The target was a DUF7716 domain-containing protein from an unclassified Pseudomonas.

Target sequence, possibly a single domain of the protein: MNTFEVKEPILISTLIETVRLGHEFDDDLCLYSSDAADRIRADLVCYLDDYPDVVNDKDHYSTFVTTNNLHLLYYGEQFKDVMINALTQKPQASIGEIIEALNYYMENDDFLDHKLTPSA

Starting nanobody (VHH), numbered sequentially like the target: QVQLQESGGGLVQPGGSLRLSCAASGDTSGIIDVGWYRQSPGKQRELVATITSSGLALHVYSVKGRFTISRENAKNAWYLQMNSLKPEDTGVYYCHALQEDEPGSWGQGTQVTVSS

Predicted starting complex, target first:
């Protein structure tokens, strides 16, 4: 079962750390945030909720997401893929380095090459 | 570097209570959150509760309503109040300080045993 309840606030750094520690992440969920900023920060609060339904080629978000003015932050599958990629490249990547990988993927639709990032 | 020291574990009957304490020393300026994790025999270390530097507390489903994490900023101390303890809560409880650019810090752990 999931460590975290859906629709409950979680610090993104806590989510990252638990996945790094080997907890199972349910990639059938998405991450949402009330923060409209373009970049993830270590103190960003996020929420887990379902993928949107696709109706007439448009995303339809849950009542929880729309009522709370949340924005899609990450599809769960992509979040998991970035986590796996980053930790495969650098098993001891810091939270900050993983966040940079997440932000890089959001901006470039490509994985960050950790050979070019400073060690924590 | 942050150093953590847990205390307050022990043997307790089902339905009983314990209060765990975690004291931090060293450079605490980079702590994002502090959490309690537990490890039962034969299992991986699992999250129990966290509290952020801004006071946002999170408790995992299995302990909600029974455990409460809190902090005392003036003393660099964090607490886990454990009520209505069950045999399933038995394990070694570790305090963990999460940092953005440093490896997270772990305490040595304190044993909690819930047995009739």
């Amino acid at each position: 079962m999931n460590t975290f309840e859906v629709k409950e606030p979680i610090l993104i750094s806590t989510l990252i750390e638990t996945v790094r520690l080997g907890h199972e992440f349910d990639d059938d969920l998405c991450l949402y945030s009330s923060d409209a900023a373009d970049r993830i920060r270590a103190d960003l609060v996020c929420y887990l909720d379902d993928y949107p339904d696709v109706v007439n080629d448009k995303d339809h978000y849950s009542t929880f997401v729309t009522t709370n003015n949340l924005h899609l932050l990450y599809y769960g599958e992509q979040f998991k893929d970035v986590m796996i990629n980053a930790l495969t490249q650098k098993p001891q990547a810091s939270i900050g380095e993983i966040i940079e990988a997440l932000n890089y993927y959001m901006e470039n639709d490509d994985f960050l090459d950790h050979k070019l990032t400073p060690s924590a | 570097q942050v150093q953590l020291q847990e205390s307050g574990g022990g043997l307790v009957q089902p339905g009983g209570s314990l209060r765990l304490s975690c004291a931090a020393s060293g450079d605490t300026s980079g702590i994002i959150d502090v959490g309690w994790y537990r490890q039962s025999p034969g299992k991986q270390r699992e999250l129990v509760a966290t509290i952020t530097s801004s006071g946002l507390a999170l408790h995992v489903y299995s302990v909600k309503g029974r455990f409460t994490i809190s902090r005392e900023n003036a003393k660099n101390a964090w607490y886990l109040q454990m009520n209505s303890l069950k045999p399933e809560d038995t394990g070694v409880y570790y305090c963990h300080a999460l940092q953005e650019d440093e490896p997270g810090s772990w305490g040595q752990g304190t044993q909690v045993t819930v047995s009739s």

All structures were predicted, and every change in binding was a computational judgement of those structures rather than a measurement.

Candidate 1 made two substitutions in the starting nanobody's CDR3, p.Gln99Phe and p.Asp101Tyr. Gln99 had grazed target Ile95, and Asp101 had grazed target Ser94 and Gly96. The pair was predicted to be severely damaging, and the starting design remained the reference. No reliable complex could be modelled. Two aromatic rings may have been hard to accommodate in this loop, but neither could be blamed individually.

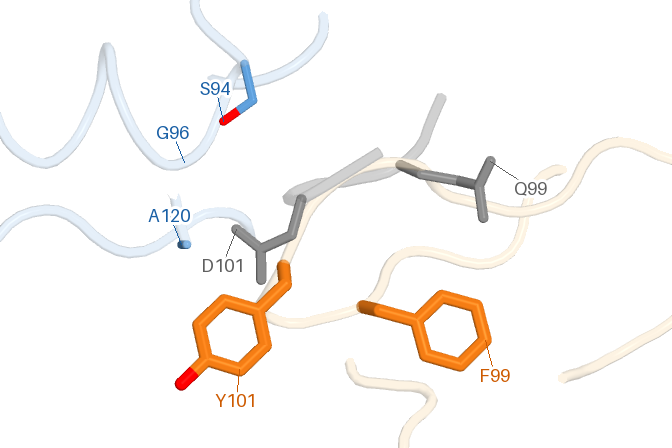
The p.Gln99Phe and p.Asp101Tyr sites with target Ser94 and Gly96, with old side chains gray, new ones orange and target residues blue. In every panel, a dashed line is a polar contact in that particular model; the discussion ignores those that don't recur across predictions.

Candidate 2 combined p.Thr50Gln in CDR2 with p.Asp101Gly. Thr50 had packed against target Thr14, while Asp101 made only its glancing contacts. Predicted affinity decreased sharply. Gln50 hydrogen-bonded to Thr14 and the backbone of target Leu11, and Gly101 had no lasting contact. The nanobody also shifted, losing its packing on target Thr3, Ser13 and Leu21 and bringing its Glu46 near target Glu5. Those losses and the like-charge repulsion probably outweighed the new bonds.

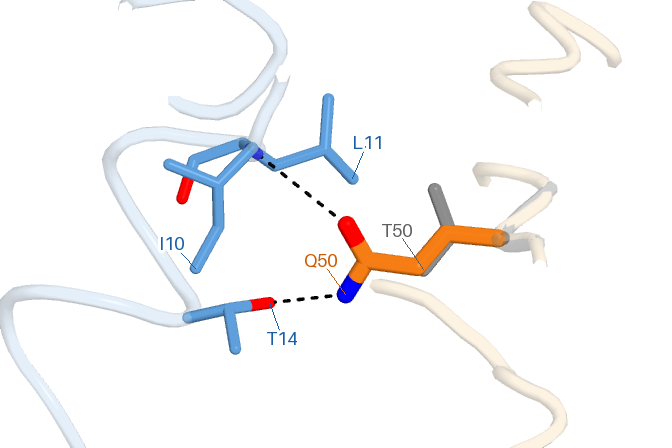
The p.Thr50Gln site with target Ile10, Leu11 and Thr14, the old binder superposed on the new pose.

Candidate 3 carried p.Thr50Ser and p.Glu100Ile. Thr50 had rested on target Thr14, and Glu100 in CDR3 had packed on target Ala42 and Gly96, with backbone-to-backbone hydrogen bonds to target Ile95 and Gly96. The substitutions were predicted to be tolerated, with little net change, and the reference was kept. Ser50 only brushed Thr14, while Ile100 retained the Ala42 contact and the backbone bonds. Such bonds need no particular side chain, which may explain why the acid was dispensable.

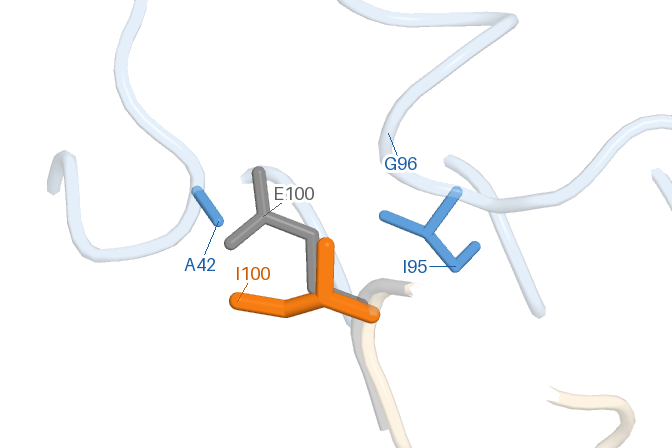
The p.Glu100Ile site with target Ala42, Ile95 and Gly96.

Candidate 4 grouped p.Leu98Ile, p.Glu100Ile and p.Gly104Ser in CDR3. Leu98 had packed on target Ser13, Glu17 and Ile95, Glu100 had bonded to the target backbone, and Gly104 had no stable partner. This nanobody was expected to be a much weaker binder, and no dependable pose emerged. Ile100 had just been accommodated, so suspicion fell on the other substitutions or on the combination.

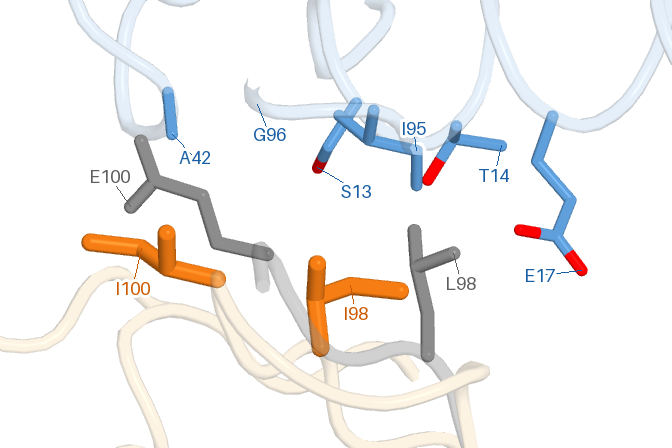
The p.Leu98Ile and p.Glu100Ile sites with target Ser13, Glu17, Ala42, Ile95 and Gly96.

Candidate 5 paired p.Thr50Ser with p.Gly104Ser, changing the threonine that lay on target Thr14 and the glycine that made no lasting contact. Predicted affinity increased, and this became the reference. Ser104 donated a hydrogen bond to target Glu17, while Ser50 again only skimmed Thr14 and packing on target Thr3 and Ser13 was lost. A hydroxyl suits a carboxylate partner, so the new bond plausibly helped, although neither serine was tested alone.

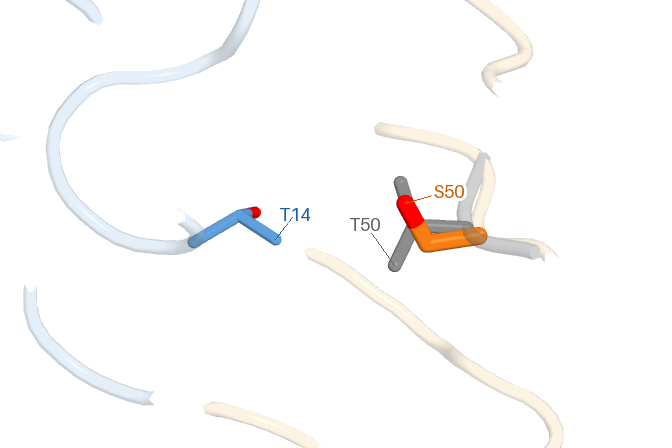
The p.Thr50Ser site with target Thr14.

Candidate 6 altered CDR2 with p.Ser50Pro, p.Leu56Ile and p.Leu58Thr. Ser50 had lightly touched target Thr14, Leu56 had packed on target Pro9 and Val45, and Leu58 on target Phe4 and Ile10. The set was predicted to be highly damaging. Pro50 still grazed Thr14, Ile56 kept only Pro9, and Thr58 traded its packing for a hydrogen bond to the Pro9 backbone. That bond was probably poor compensation for uncovering a nonpolar patch, and proline may also have strained the nanobody's strand.

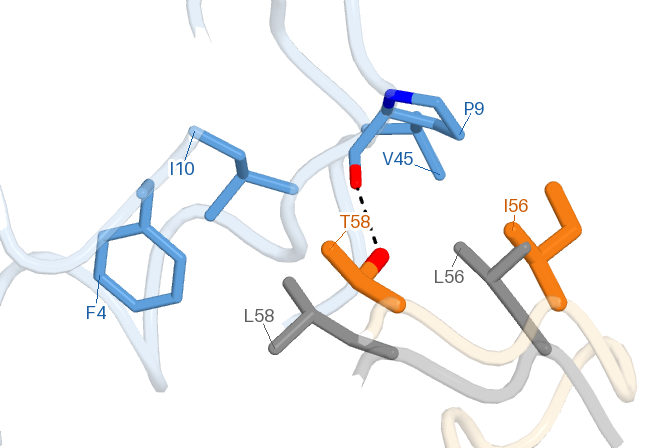
The p.Leu56Ile and p.Leu58Thr sites with target Phe4, Pro9, Ile10 and Val45.

Candidate 7 introduced p.Asp33Tyr in CDR1 and p.Ser50Tyr. Asp33 had packed on target Leu11 and hydrogen-bonded to target Thr14, which Ser50 just reached. A weaker binder was expected. Both tyrosines packed on Thr14, and Tyr50 also lay against Leu11 and bonded to its backbone. The nanobody's Ile32 gained contacts, but its Leu56 left target Pro9 and Val45, and its Leu58 left target Ile10. The rings may have propped the CDR2 leucines away from the surface.

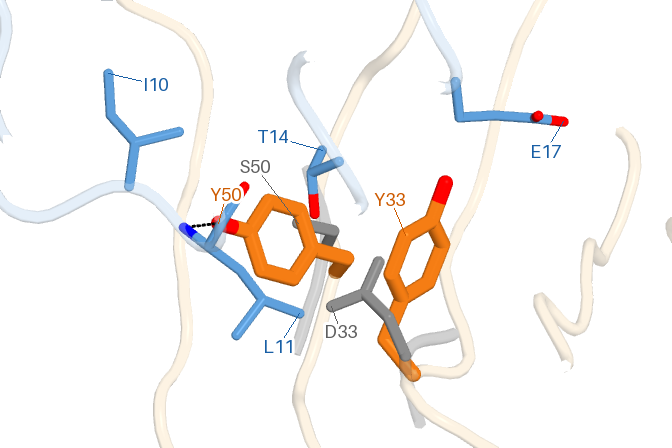
The p.Asp33Tyr and p.Ser50Tyr sites with target Ile10, Leu11, Thr14 and Glu17.

In candidate 8, p.Leu56Ile was joined by p.Asp101Pro. Leu56 had covered target Pro9 and Val45, and Asp101 had skirted target Ser94 and Gly96. Predicted affinity decreased steeply, leaving no credible pose. Proline could have distorted CDR3 beside the backbone bonds of residue 100, though a cost from Ile56 could not be excluded.

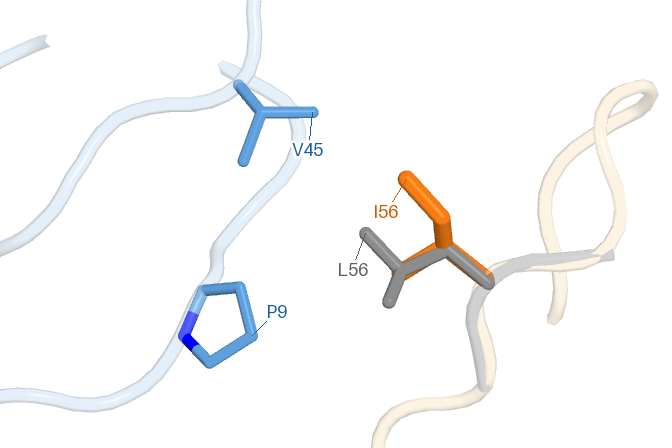
The p.Leu56Ile site with target Pro9 and Val45, the variant superposed on the earlier design's pose.

Candidate 9 tested p.Ser50His and p.Asp101Ser. Both old residues had made marginal contacts, Ser50 with target Thr14 and Asp101 with target Ser94 and Gly96. The pair was predicted to be damaging. His50 packed on Thr14, and Ser101 grazed only Ser94. The nanobody's Leu58 took over target Pro9 from Leu56 but lost target Phe4. As with tyrosine, a ring at position 50 may have disturbed the neighbouring leucines.

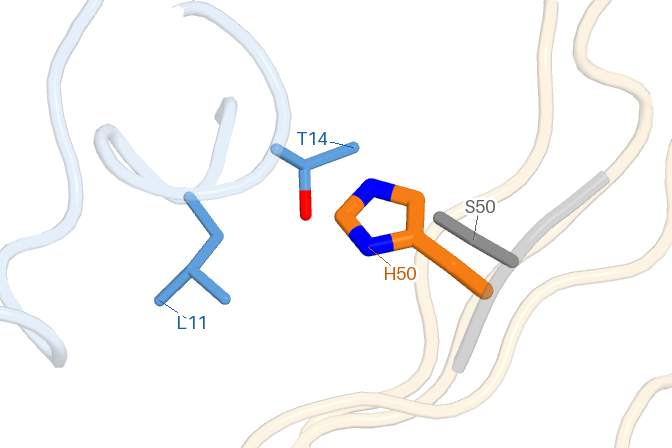
The p.Ser50His site with target Leu11 and Thr14.

Candidate 10 contained p.Ile32Arg in CDR1 and p.Leu98Ile. Ile32 had lain loosely against target Leu11, Ser13 and Ala42, and Leu98 had packed on target Ser13, Glu17 and Ile95. The result was expected to be a far weaker binder. Its placement on the target was unresolved, so contacts offered no explanation, although a long, charged arginine may have fitted poorly among those uncharged neighbours.

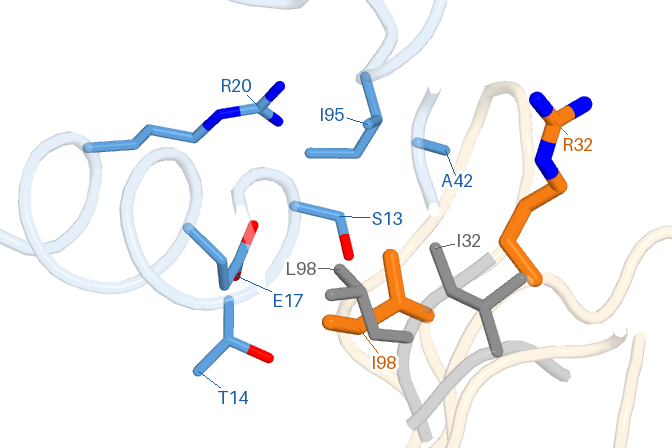
The p.Ile32Arg and p.Leu98Ile sites with target Ser13, Glu17, Ala42 and Ile95.

Candidate 11 combined p.Asp33Glu with p.Asp101Ser. Asp33 had contacted target Leu11 and bonded to target Thr14, while Asp101 sat at the fringe by target Ser94 and Gly96. A large decrease in affinity was predicted, with no trustworthy complex. Ser101 had permitted a pose in candidate 9, which suggested that the longer acid at position 33 was a poor match beside Leu11.

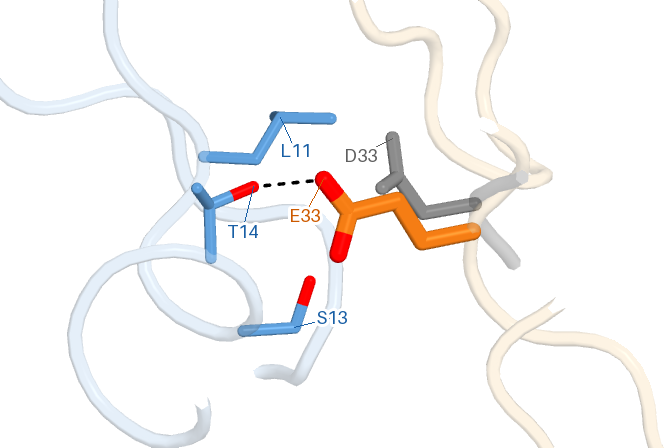
The p.Asp33Glu site with target Leu11, Ser13 and Thr14.

Candidate 12 coupled p.Asp33Glu with p.Leu98Lys, replacing the aspartate at target Leu11 and Thr14 and the leucine at target Ser13, Glu17 and Ile95. This was predicted to be strongly damaging, and again no pose was reliable. Lysine might in principle have paired with Glu17, but it also put a charge near nonpolar Ile95. With Glu33 present, its own effect remained unknown.

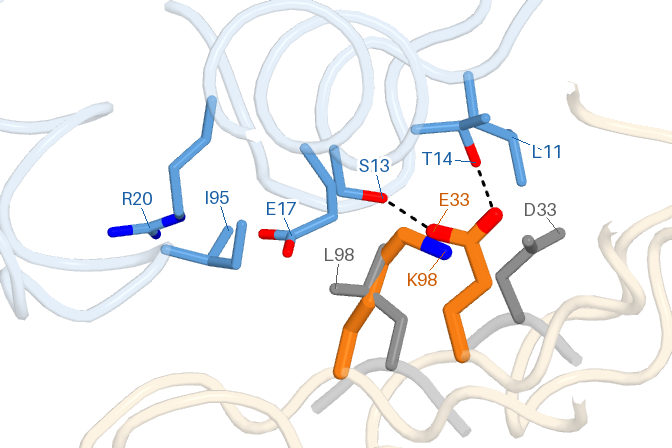
The p.Asp33Glu and p.Leu98Lys sites with target Leu11, Ser13, Thr14, Glu17 and Ile95.

Candidate 13 made p.Gln99Thr and p.Glu100Leu. Gln99 had brushed target Ile95, and Glu100 had packed on target Ala42 and Gly96 while bonding to the backbone of Ile95 and Gly96. Predicted affinity decreased. Thr99 touched Ile95 just as lightly, and Leu100 kept the backbone bonds while exchanging Ala42 for packing on Ile95. These small differences did not clearly explain the decline.

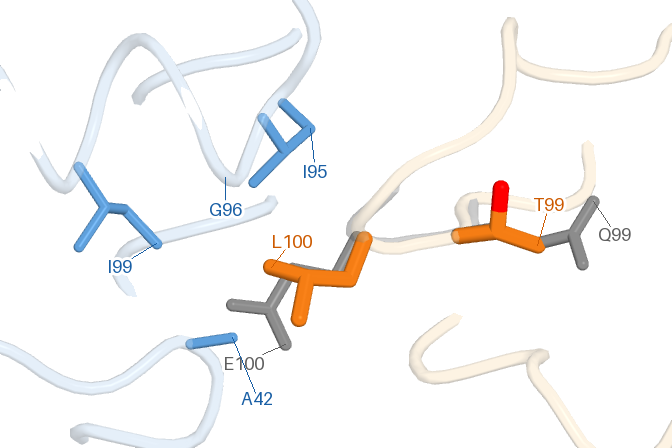
The p.Gln99Thr and p.Glu100Leu sites with target Ala42, Ile95 and Gly96.

Candidate 14 brought together p.Asp33Ile, p.Ser54Asn and p.Glu100Ile. Asp33 had engaged target Leu11 and Thr14, Ser54 in CDR2 had no regular partner, and Glu100 had contacted target Ala42, Ile95 and Gly96. The combination was predicted to be advantageous and replaced candidate 5 as the reference. Ile33 packed on Leu11 without the Thr14 bond, Asn54 stayed clear of the target, and Ile100 kept the backbone bond to Gly96. The nanobody's Leu47 gained Thr14, and its Leu58 left target Phe4 for Pro9 and Leu11, while its Leu56 lost its packing. A more nonpolar setting for Leu11, and two fewer acids facing an acidic target, may both have contributed.

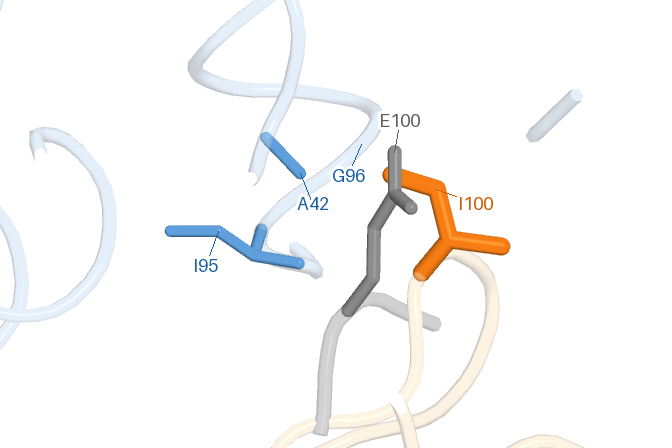
The p.Glu100Ile site with target Ala42, Ile95 and Gly96.

Candidate 15 carried p.Ile33Tyr, p.Thr52Leu and p.Ser104Ala. Ile33 and the CDR2 residue Thr52 had both packed on target Leu11, and Ser104 by then only grazed target Glu17. A considerably weaker binder was expected. Tyr33 lay on target Thr14 instead of Leu11, Leu52 added target Asp43, and Ala104 brushed Glu17 and target Arg20. Despite some new contacts elsewhere, the nanobody's Gln44 lost its bond to the target Gly22 backbone, and its Leu58 lost target Pro9. Extra bulk around Leu11 may have unsettled the wider interface.

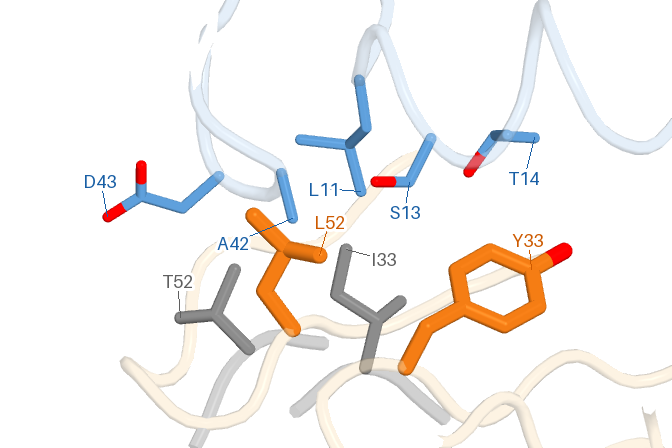
The p.Ile33Tyr and p.Thr52Leu sites with target Leu11, Thr14 and Asp43.

Candidate 16 comprised p.Ser50Thr, p.Leu58Val and p.Ser104Glu. Ser50 had skimmed target Leu11 and Thr14, Leu58 had packed on target Pro9, Ile10 and Leu11, and Ser104 had lain near target Glu17. Predicted affinity decreased greatly, and the complex could not be placed with confidence. Valine may have been too short for the nonpolar patch, and Glu104 could have repelled Glu17, but the effects were inseparable.

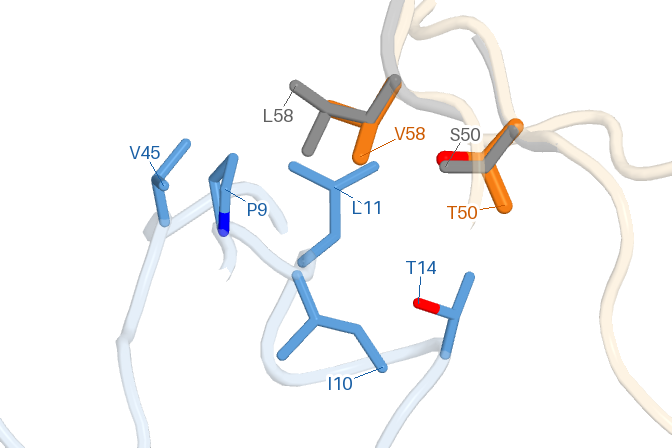
The p.Ser50Thr and p.Leu58Val sites with target Pro9, Ile10, Leu11 and Thr14, the variant superposed on the earlier design's pose.

Candidate 17 paired p.Ser53Glu in CDR2 with p.Leu98Ile. Ser53 had made no consistent contact, and Leu98 had packed on target Ser13 and Ile95. This nanobody was expected to be a stronger binder and became the reference. Glu53 remained off the target and Ile98 kept the same partners, so these contacts did not explain the gain. Ile98 had also appeared in candidates 4 and 10, which suggested that its effect depended on the surrounding sequence.

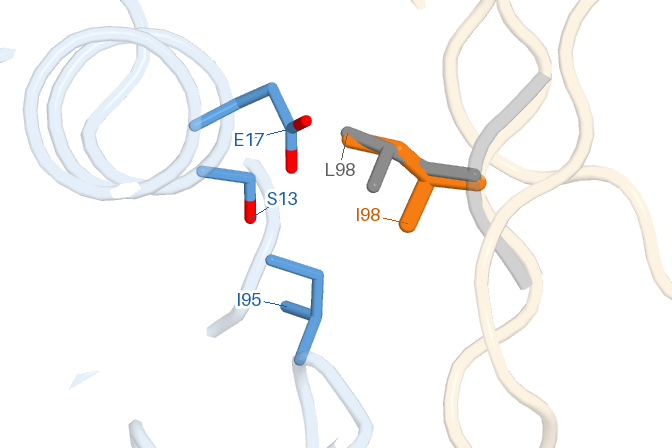
The p.Leu98Ile site with target Ser13, Glu17 and Ile95.

Candidate 18 introduced p.Leu56Trp and, in CDR3, p.Glu102Leu. Leu56 had only just reached target Val45, and Glu102 had grazed target Ser94. The substitutions were predicted to be very damaging. Trp56 packed on target Pro9, Leu11 and Val45, while Leu102 brushed Ser94 and target Ile95. The nanobody gained packing on target Phe4 and Glu5 but lost that of Ile33 on target Asp43, Arg45 on target Leu21 and Leu47 on target Ile10. The indole may have made its contacts at the expense of the overall fit.

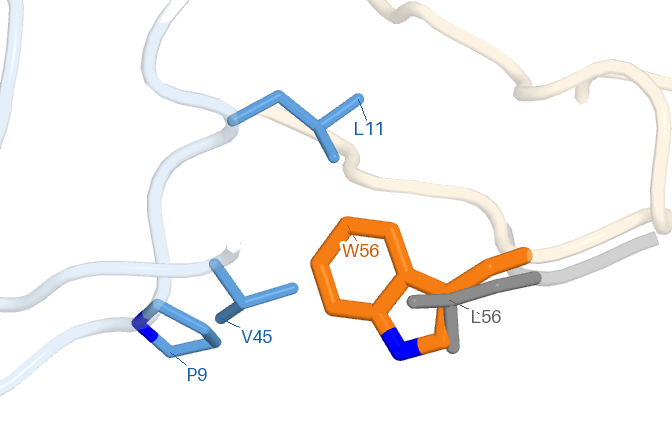
The p.Leu56Trp site with target Pro9, Leu11 and Val45.

Candidate 19 combined p.Ile33Val with p.Ser50Thr. Ile33 had packed on target Leu11 and Asp43, and Ser50 had lightly touched Leu11 and target Thr14. Predicted affinity decreased, and the reference stood. Val33 kept Leu11 but no longer reached Asp43, while Thr50 packed on Thr14. The shorter side chain at position 33 was a plausible cause, though the threonine may have shared the cost.

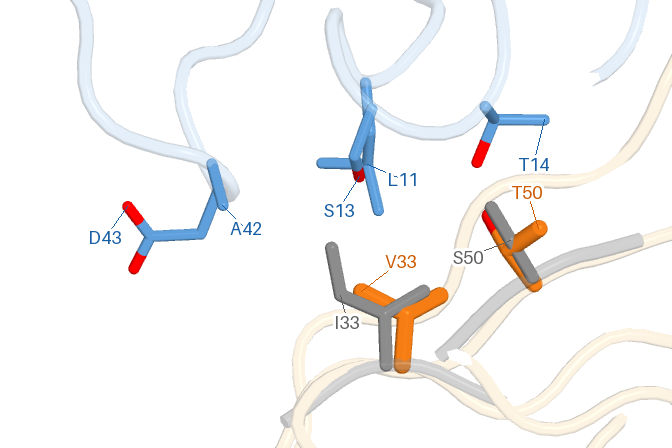
The p.Ile33Val and p.Ser50Thr sites with target Leu11, Thr14 and Asp43.

Candidate 17 was the best design overall, with a confidently modelled interface and a predicted affinity far above that of the start. It carried p.Asp33Ile, p.Thr50Ser, p.Ser53Glu, p.Ser54Asn, p.Leu98Ile, p.Glu100Ile and p.Gly104Ser.

Its sequence was: QVQLQESGGGLVQPGGSLRLSCAASGDTSGIIIVGWYRQSPGKQRELVASITENGLALHVYSVKGRFTISRENAKNAWYLQMNSLKPEDTGVYYCHAIQIDEPSSWGQGTQVTVSS

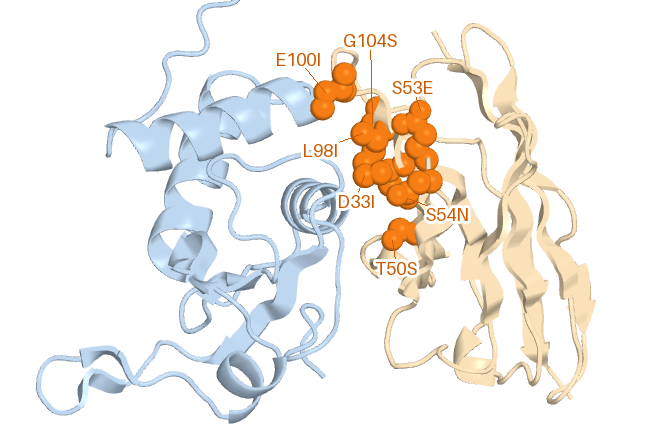
The whole final complex, with the target pale blue, the binder pale orange and side chains that differ from the start as orange spheres.

The predictions favored a close, mostly aliphatic cover for the target's Pro9, Ile10 and Leu11, supplied by binder Ile33, Leu47, Thr52 and Leu58. In CDR3 they favored nonpolar Ile98 against target Ser13 and Ile95, His96 against target Glu17, and a backbone at position 100 able to hydrogen-bond to target Gly96. Small serines at binder positions 50 and 104 suited the surface near target Thr14 and Glu17.

The framework, which was never varied, carried much of the remaining interface. Binder Tyr37, Arg45 and Trp106 packed on target Leu21, binder Gln44 and Arg45 hydrogen-bonded to target Gly22 and His23, and binder Tyr61 bonded to target Glu5. Binder Lys64 supplied a positive partner for target Glu8.

The predictions disfavored candidates with rings at binder positions 33, 50 or 56, glutamate at 33 or 104, a shorter residue at 58, or any tested replacement of Asp101. Because substitutions always came in groups, these were trends rather than isolated effects. Overall, the predictions favored preserving the fit of the whole interface over adding local contacts with larger side chains.